Mutational analysis of a minibinder against a Flavobacteriaceae thioredoxin domain-containing protein

The starting design was an 80-residue minibinder that sat against a thioredoxin domain-containing protein from Flavobacteriaceae, using two helices and the strands and loops between them. All structures and binding effects described here were computed, and none was measured experimentally.

Target sequence: MKKIILLFIFSNTLINCQSAPKTTFSEVALNDKLEQMDGASVDFAAILEKHSGKPLFIDVWASWCRDCIEGLPKLKAFQADHQGMVYVFLSLDKTVKAWKKGVERYEIKGDHYFMSSGRKGPLGSFLDLDWIPRFLIVNPDGKIEVFRAIETTDINLLNYLK

Starting design: MEAVERYFRERLGDEDFEELLDLFQFFEEEFGDKPVFHPRYGRPYRVYSTLEDYLRREYGVDLDEELYRRLRRYVRRRRQ

The predicted pose of the binder on its target:
Amino acid sequence: MKKIILLFIFSNTLINCQSAPKTTFSEVALNDKLEQMDGASVDFAAILEKHSGKPLFIDVWASWCRDCIEGLPKLKAFQADHQGMVYVFLSLDKTVKAWKKGVERYEIKGDHYFMSSGRKGPLGSFLDLDWIPRFLIVNPDGKIEVFRAIETTDINLLNYLK
Amino acid sequence: MEAVERYFRERLGDEDFEELLDLFQFFEEEFGDKPVFHPRYGRPYRVYSTLEDYLRREYGVDLDEELYRRLRRYVRRRRQ
Repeated sequence: MKKIILLFIFSNTLINCQSAPKTTFSEVALNDKLEQMDGASVDFAAILEKHSGKPLFIDVWASWCRDCIEGLPKLKAFQADHQGMVYVFLSLDKTVKAWKKGVERYEIKGDHYFMSSGRKGPLGSFLDLDWIPRFLIVNPDGKIEVFRAIETTDINLLNYLK
Repeated sequence: MEAVERYFRERLGDEDFEELLDLFQFFEEEFGDKPVFHPRYGRPYRVYSTLEDYLRREYGVDLDEELYRRLRRYVRRRRQ
């Protein structure tokens, strides 16, 4: 006599409230204003254009973000291992003063911008910034290859780099 | 001037103390009623732990829970 054992398989489904990955920046995101280290205002589109010809690694961070700061040694090692990209840092610090102090204190190398409109501004809302640090890869043509990563060992980052 | 206000003004200076009050409100708006979880990290961002880490790293100020509660009360009264 065969016993039929009904196995209840508990699937460890992660409840993911994140939006679907995006591949193209919206017009309102591209027109969002950021501040350069010298105080000048630039559009996000201009930031992408400035670095055309290489893929961009974008890091959204803040000096108040413990996980951002604790992750810097791994990010710096990743930067040293992947020098074919341009590293663009977008700060969600509350003030320009805190942003500049953090860049200097933690010796963060790359191109730095202050997100003047914050997490809920045009660019921040487009990115669906539910967590920082947040990494993206943008191709030289302006398309988004990696929309969402929070660590340098993310499978989408690893697949891109292969 | 309240003791907690004097404490922070002496250690941060007046300008940075005013920025601390704005930052406190900013953290309450970002983290207040909803812990921010990520499955990989498994730890929520909270106002107290974020502020404690920030003040320690940026100013060398140790924010214990009693000092935090006094600062929180000060910020909330002033916001009225």

From binder helix 2, Phe26, Phe27 and Phe31 packed against the target's Trp64, while Glu15 and Asp16 formed salt bridges with target Lys97, and Glu30 with target Arg119. In the strand region, binder His38, Tyr41 and Tyr45 lay against target Trp131. Helix 3 placed Tyr54 on the target's Ser63 and Trp64, Asp53 on its Arg66, and Arg57 and Glu58 beside its Arg105 and Tyr106.

Each design was made by mutating the best one so far, the incumbent, and was compared with it. Mutations always refer to the binder.

Design 1. The predicted affinity conferred by F37Q and Y54H trailed that of the starting design. In helix 3, Tyr54 had packed on target Ser63 and Trp64, which the smaller, more polar histidine only grazed. Gln37, in strand 1, brushed target Asp130 and Trp131, where phenylalanine had made no steady contact. Reduced packing at position 54 was a plausible cause, although the mutations were not separated.

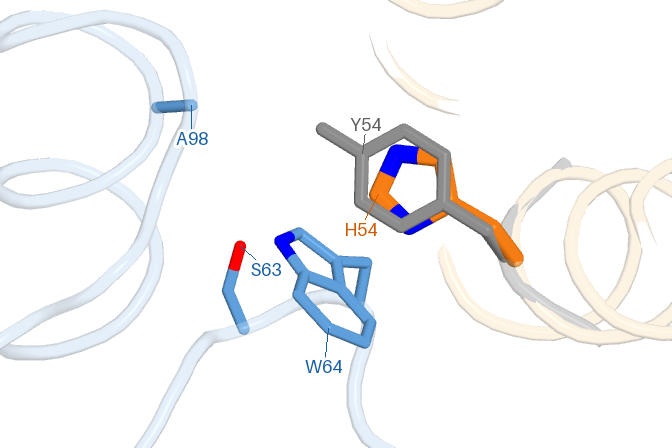
Y54H beside target Ser63, Trp64 and Ala98, with the old side chain in gray, the new one in orange and target residues in blue. Each close-up shows one of several predicted models, with close polar atoms joined by dashes; some don't hold up in repeat predictions, and the text doesn't count them.

Design 2. Per the model, D53E and R57L in helix 3 probably impaired recognition of the target. Glu53 gained a salt bridge to target Arg66 but approached the like-charged Glu70. Arg57 had packed on target Ile69 and hydrogen-bonded to Tyr106 and the Ser63 backbone. Leucine, with no polar side-chain group, kept only the backbone hydrogen bond to Arg105, and binder Glu58 also lost its bond to Tyr106. These losses may have outweighed the new ion pair.

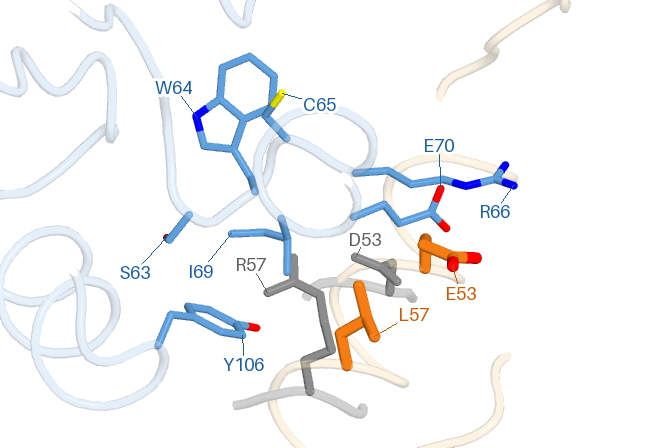
R57L and D53E with target Ser63, Trp64, Arg66, Ile69, Glu70 and Tyr106.

Design 3. With L23F and F31K in helix 2, the modelled grip on the target loosened greatly. Leu23 had lightly touched target Lys94, and Phe31 had packed on Trp64. The variant could not be placed reliably, so its contacts were unknown. Added bulk at 23 or a charge replacing the hydrophobic ring at 31 could each have been responsible.

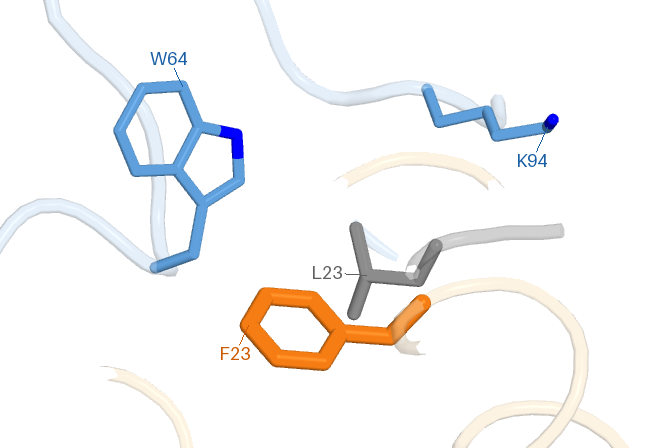
L23F near target Trp64 and Lys94.

Design 4. E30T conferred a lower predicted affinity than the incumbent's. Glu30 had reached from helix 2 to form a salt bridge with target Arg119, whereas the short, neutral threonine made only glancing contact. New packing of binder Glu19 on target Thr95, and of Leu23 on Trp64, did not compensate. This single mutation suggested that the ion pair was useful.

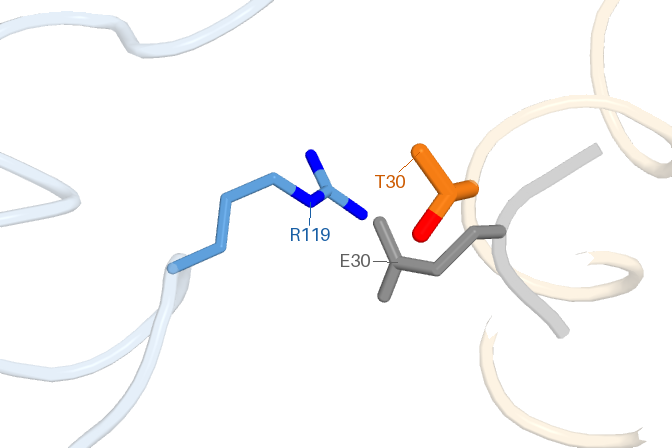
E30T opposite target Arg119.

Design 5. According to the model, D22L probably enhanced recognition. Asp22, in helix 2, had no steady partner, and leucine only skimmed target Lys94 and Thr95. Its neighbours engaged more fully, however: binder Glu15 packed on target Lys97, and Glu19 packed on and hydrogen-bonded to Thr95. Leucine favors helices more than aspartate does and may have helped seat this segment. The design became the incumbent.

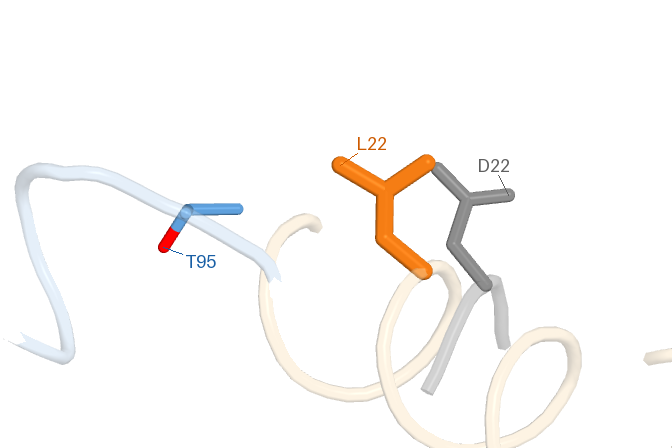
D22L beside target Thr95.

Design 6. With F27L and R43E, the predicted grip tightened. In helix 2, Leu27 preserved the packing on target Trp64. In strand 2, Arg43 had by this stage paired with target Asp67, and glutamate gave up that salt bridge for a faint contact with Trp131. Binder Val36 left target Asp130, and Asp53 approached the like-charged Glu70. The contacts did not explain the gain. Both mutations were carried forward with D22L.

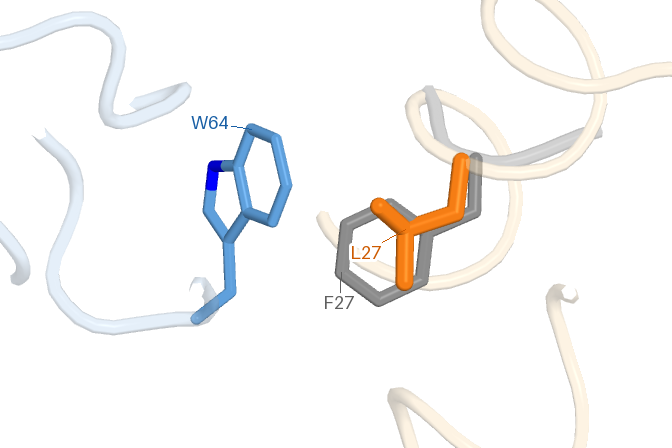
F27L against target Trp64.

Design 7. The computed affinity conferred by E30A and R57K fell far short of the incumbent's. No dependable pose emerged. Alanine could not have kept the salt bridge from position 30 to target Arg119. Lysine retained the charge at 57 but lacked the branched guanidinium group suited to bonding with both target Ser63 and Tyr106. Design 4 implicated position 30, but the shares of the two mutations remained unresolved.

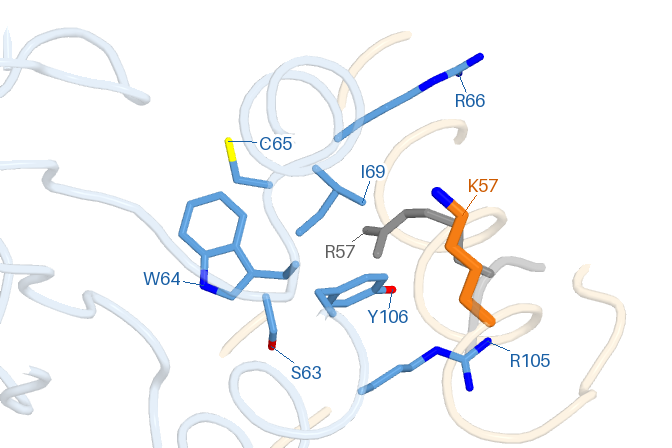
R57K among target Ser63, Trp64, Ile69, Arg105 and Tyr106.

Design 8. In the model, L22F and P39L probably weakened recognition. Phe22 packed on target Thr95, which leucine had only skimmed, and Leu39 reached target Trp131 from a loop where proline had no steady contact. The added packing thus offered no explanation for the decline. The ring may have fitted poorly, or the loop may have needed proline's rigidity.

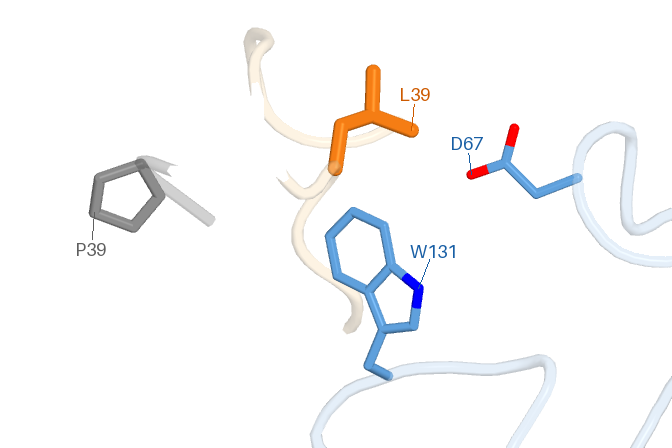
P39L near target Asp67 and Trp131, with the old binder superimposed on the new pose.

Design 9. With L27I and E58Y, the modelled grip neither tightened nor loosened appreciably. Ile27 still packed on target Trp64. Tyr58 surrendered glutamate's salt bridge to target Arg105 and hydrogen bond to Tyr106, instead packing on those residues and on Ser63, Lys101 and Gly102. It also bonded to the Ser63 backbone, while binder Arg57 lost its own bond there and Tyr59 lost its bond to Lys101. The exchanges appeared to balance, and the incumbent was kept.

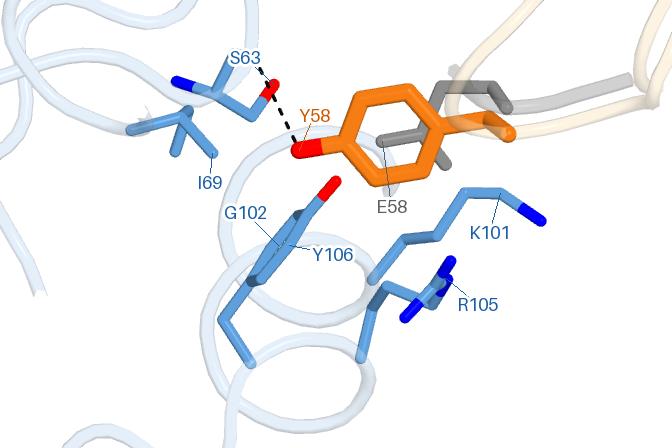
E58Y among target Ser63, Lys101, Gly102, Arg105 and Tyr106.

Design 10. E19D conferred a predicted affinity far below the incumbent's. Aspartate maintained the hydrogen bond and packing from helix 2 to target Thr95 but no longer packed on Lys97. Since the charge was unchanged, glutamate's extra reach or greater helix propensity probably mattered. The visible contact change was small for so large an effect.

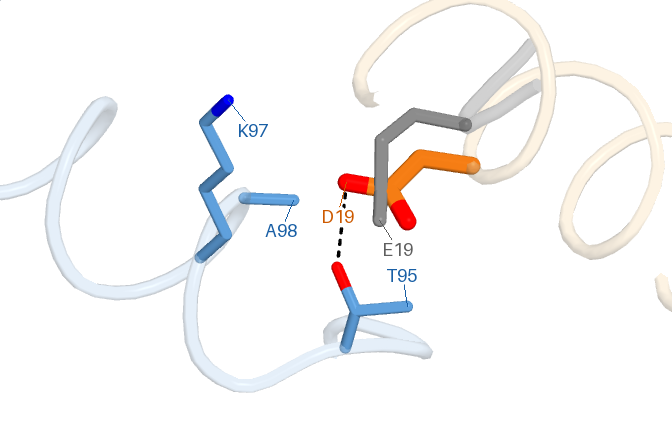
E19D near target Thr95, Lys97 and Ala98.

Design 11. Per the model, E15V and L22F in helix 2 probably impaired recognition severely. The binder's placement became uncertain. Glu15 had packed on target Lys97 and formed a salt bridge with it, which a short, uncharged valine could not reproduce. Phe22, replacing the leucine beside target Lys94 and Thr95, had also accompanied a decline in design 8, so neither mutation could be blamed alone.

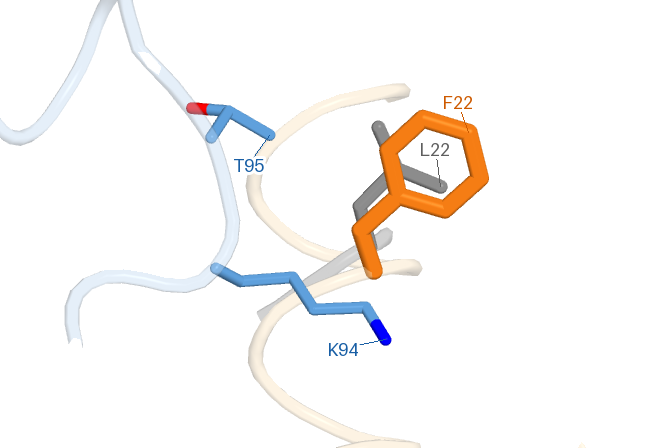
L22F beside target Lys94 and Thr95.

Design 12. With L27F and Y54F, the predicted grip loosened. Restored Phe27 packed on target Trp64, and Phe54 on Ser63 and Trp64, as their predecessors had. Binder Asp53 even moved away from target Glu70, so the contacts gave no clear reason. Together with design 6, the result was consistent with a preference for leucine at 27, but loss of the Tyr54 hydroxyl could equally have contributed.

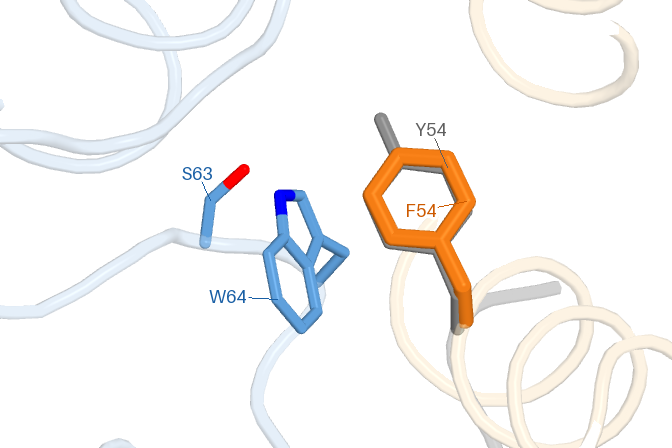
Y54F against target Ser63 and Trp64.

Design 13. The computed affinity conferred by Y45R roughly equalled that of the incumbent. Arginine preserved this loop position's packing on target Trp131 and added a salt bridge to Asp67, but it also lay near the positive Arg66. Binder Glu15 meanwhile lost its packing on target Lys97. Attraction and repulsion may have cancelled on this mixed-charge patch, and Tyr45 was retained.

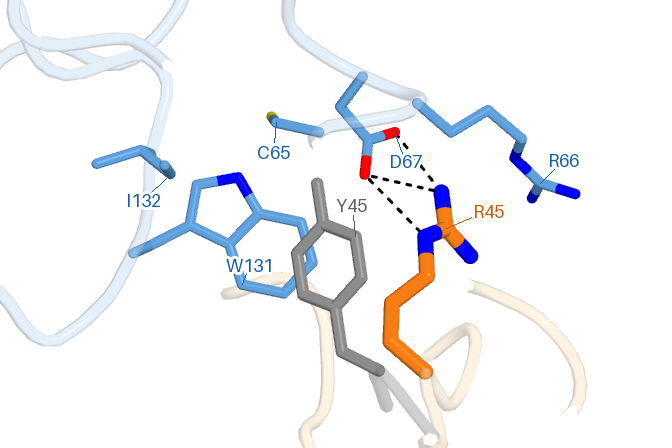
Y45R near target Cys65, Arg66, Asp67 and Trp131.

Design 14. According to the model, F26G and P44Y probably improved recognition. Phe26 had packed on target Trp64 and Lys94; glycine only grazed Lys94, and Tyr44 in strand 2 made a marginal new contact with Arg66. The binder shifted, however. Its Leu22 now packed on target Thr95, Glu30 gained a salt bridge to Lys94 and packing on Arg119, and Asp53 left the vicinity of Glu70. Removing the ring may have let helix 2 settle better, though neither mutation was tested alone. Both entered the new incumbent.

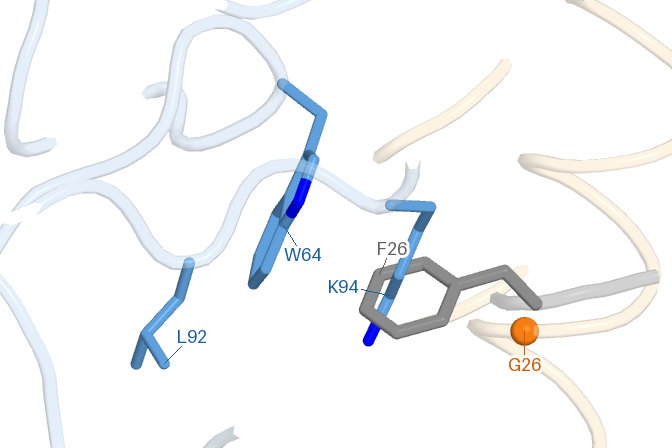
F26G near target Trp64, Leu92 and Lys94.

Design 15. With E58I, the modelled grip was essentially unchanged. Isoleucine kept the packing on target Arg105 without the salt bridge or the hydrogen bond to Tyr106. Binder Arg57 lost its bonds to Ser63 and Arg105, and Tyr59 its bond to Lys101, while Val36 gained packing on Trp131. As in design 9, the charge at 58 seemed dispensable when a bulky side chain remained. The incumbent stood.

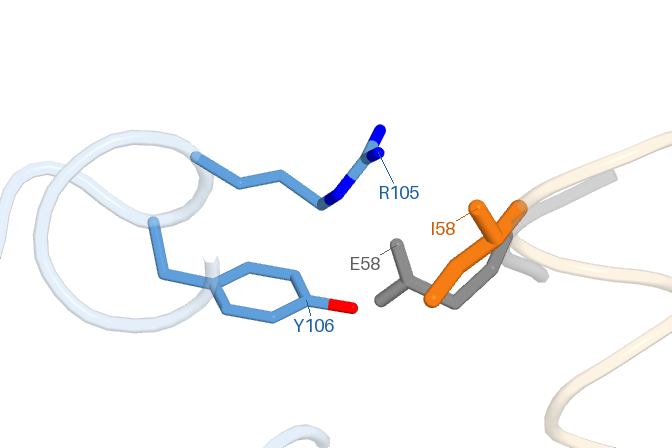
E58I beside target Arg105 and Tyr106.

Design 16. The predicted affinity conferred by G26D and E43P trailed the incumbent's by a wide margin. Asp26 formed a salt bridge with target Lys94 and binder Leu23 gained packing there, but Glu30 lost its bridge to that lysine. Binder Glu19 also stopped packing on target Lys97, and Leu22 on Thr95. The new ion pair apparently displaced an existing one. Position 43 had no steady contact before or after, although proline could have distorted strand 2.

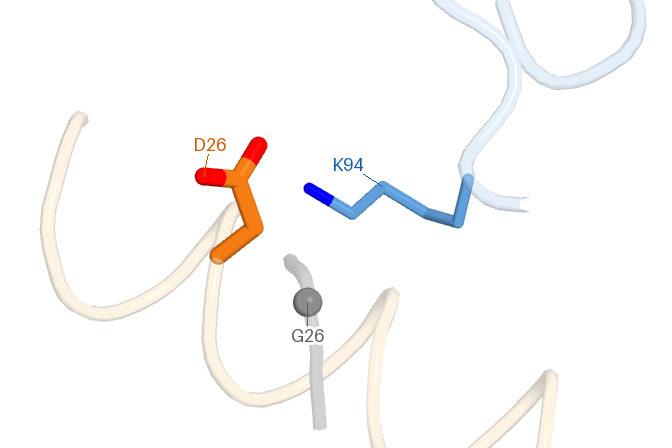
G26D opposite target Lys94.

Design 17. In the model, Y41W and E58K probably damaged recognition greatly. No trustworthy binding geometry was found. In the incumbent, Tyr41 of strand 2 packed on target Arg66 and hydrogen-bonded to it and Glu70, a role ill suited to a larger ring with no hydroxyl. Lys58 would have set a positive charge beside target Arg105, which may be more harmful than the neutral replacements tolerated earlier. Either could have caused the loss.

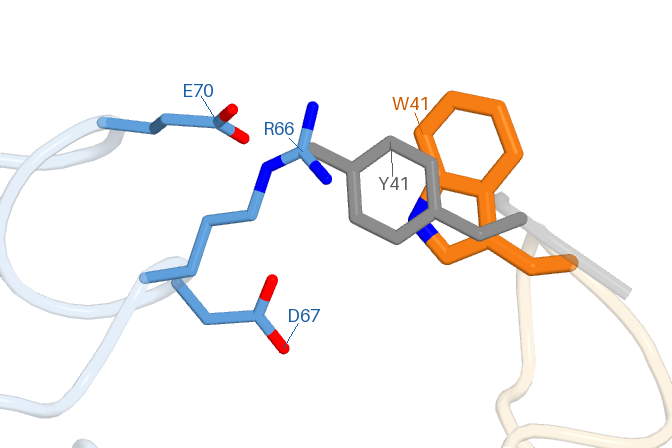
Y41W near target Arg66, Asp67 and Glu70, with the variant superimposed on the earlier design's pose.

Design 18. With E15I and F31L, the predicted grip loosened sharply. Ile15 lost the packing and salt bridge to target Lys97, and Leu31 no longer held Trp64. The binder shifted, breaking the salt bridges from its Asp16 to target Lys101 and from Arg40 to Glu70, as well as the hydrogen bond from His38 to Asp67. Positions 15 and 31 may anchor opposite ends of helix 2, although neither was ever mutated alone.

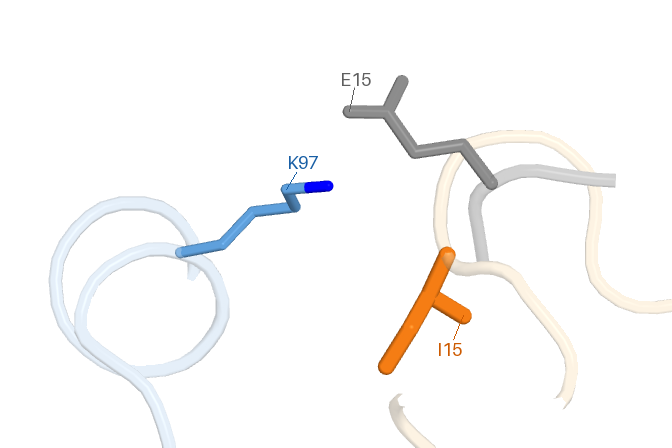
E15I opposite target Lys97.

The best design overall was design 14, carrying D22L, F26G, F27L, R43E and P44Y. Its interface was modelled with confidence, and it was predicted to bind far better than the starting design.

Final design: MEAVERYFRERLGDEDFEELLLLFQGLEEEFGDKPVFHPRYGEYYRVYSTLEDYLRREYGVDLDEELYRRLRRYVRRRRQ

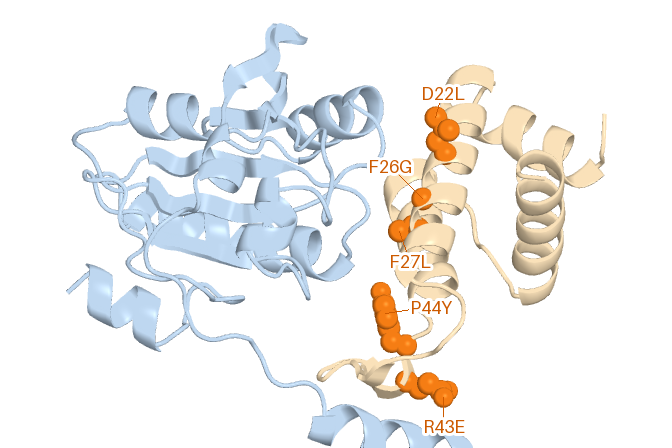
The whole final complex, with the target in pale blue, the binder in pale orange and side chains that differ from the start as orange spheres.

The predictions favored a binder that surrounded the target's Trp64 with hydrophobic side chains (Leu23, Leu27, Phe31 and Tyr54) and met the nearby basic residues with long acidic ones. Single mutations supported Glu19 at target Thr95 and Lys97, Glu30 at Arg119, and leucine over aspartate at 22. Paired mutations gave less direct support to Glu15 at target Lys97, Phe31 and Tyr54 at Trp64, Tyr41 at Arg66 and Glu70, Arg57 between Ser63 and Tyr106, and glycine at 26. Position 45 accepted arginine, and position 58 accepted bulky neutral residues, without predicted gain.

The predictions argued against shortening the glutamates at 19 and 30 and, more tentatively, against phenylalanine at 22 or 23, aspartate at 26, proline in strand 2 at 43, and lysine facing target Arg105. Extra packing or a new salt bridge was no guarantee of improvement, and the models appeared to favor side chains that let helix 2 engage target Lys94, Thr95, Lys97 and Arg119 together.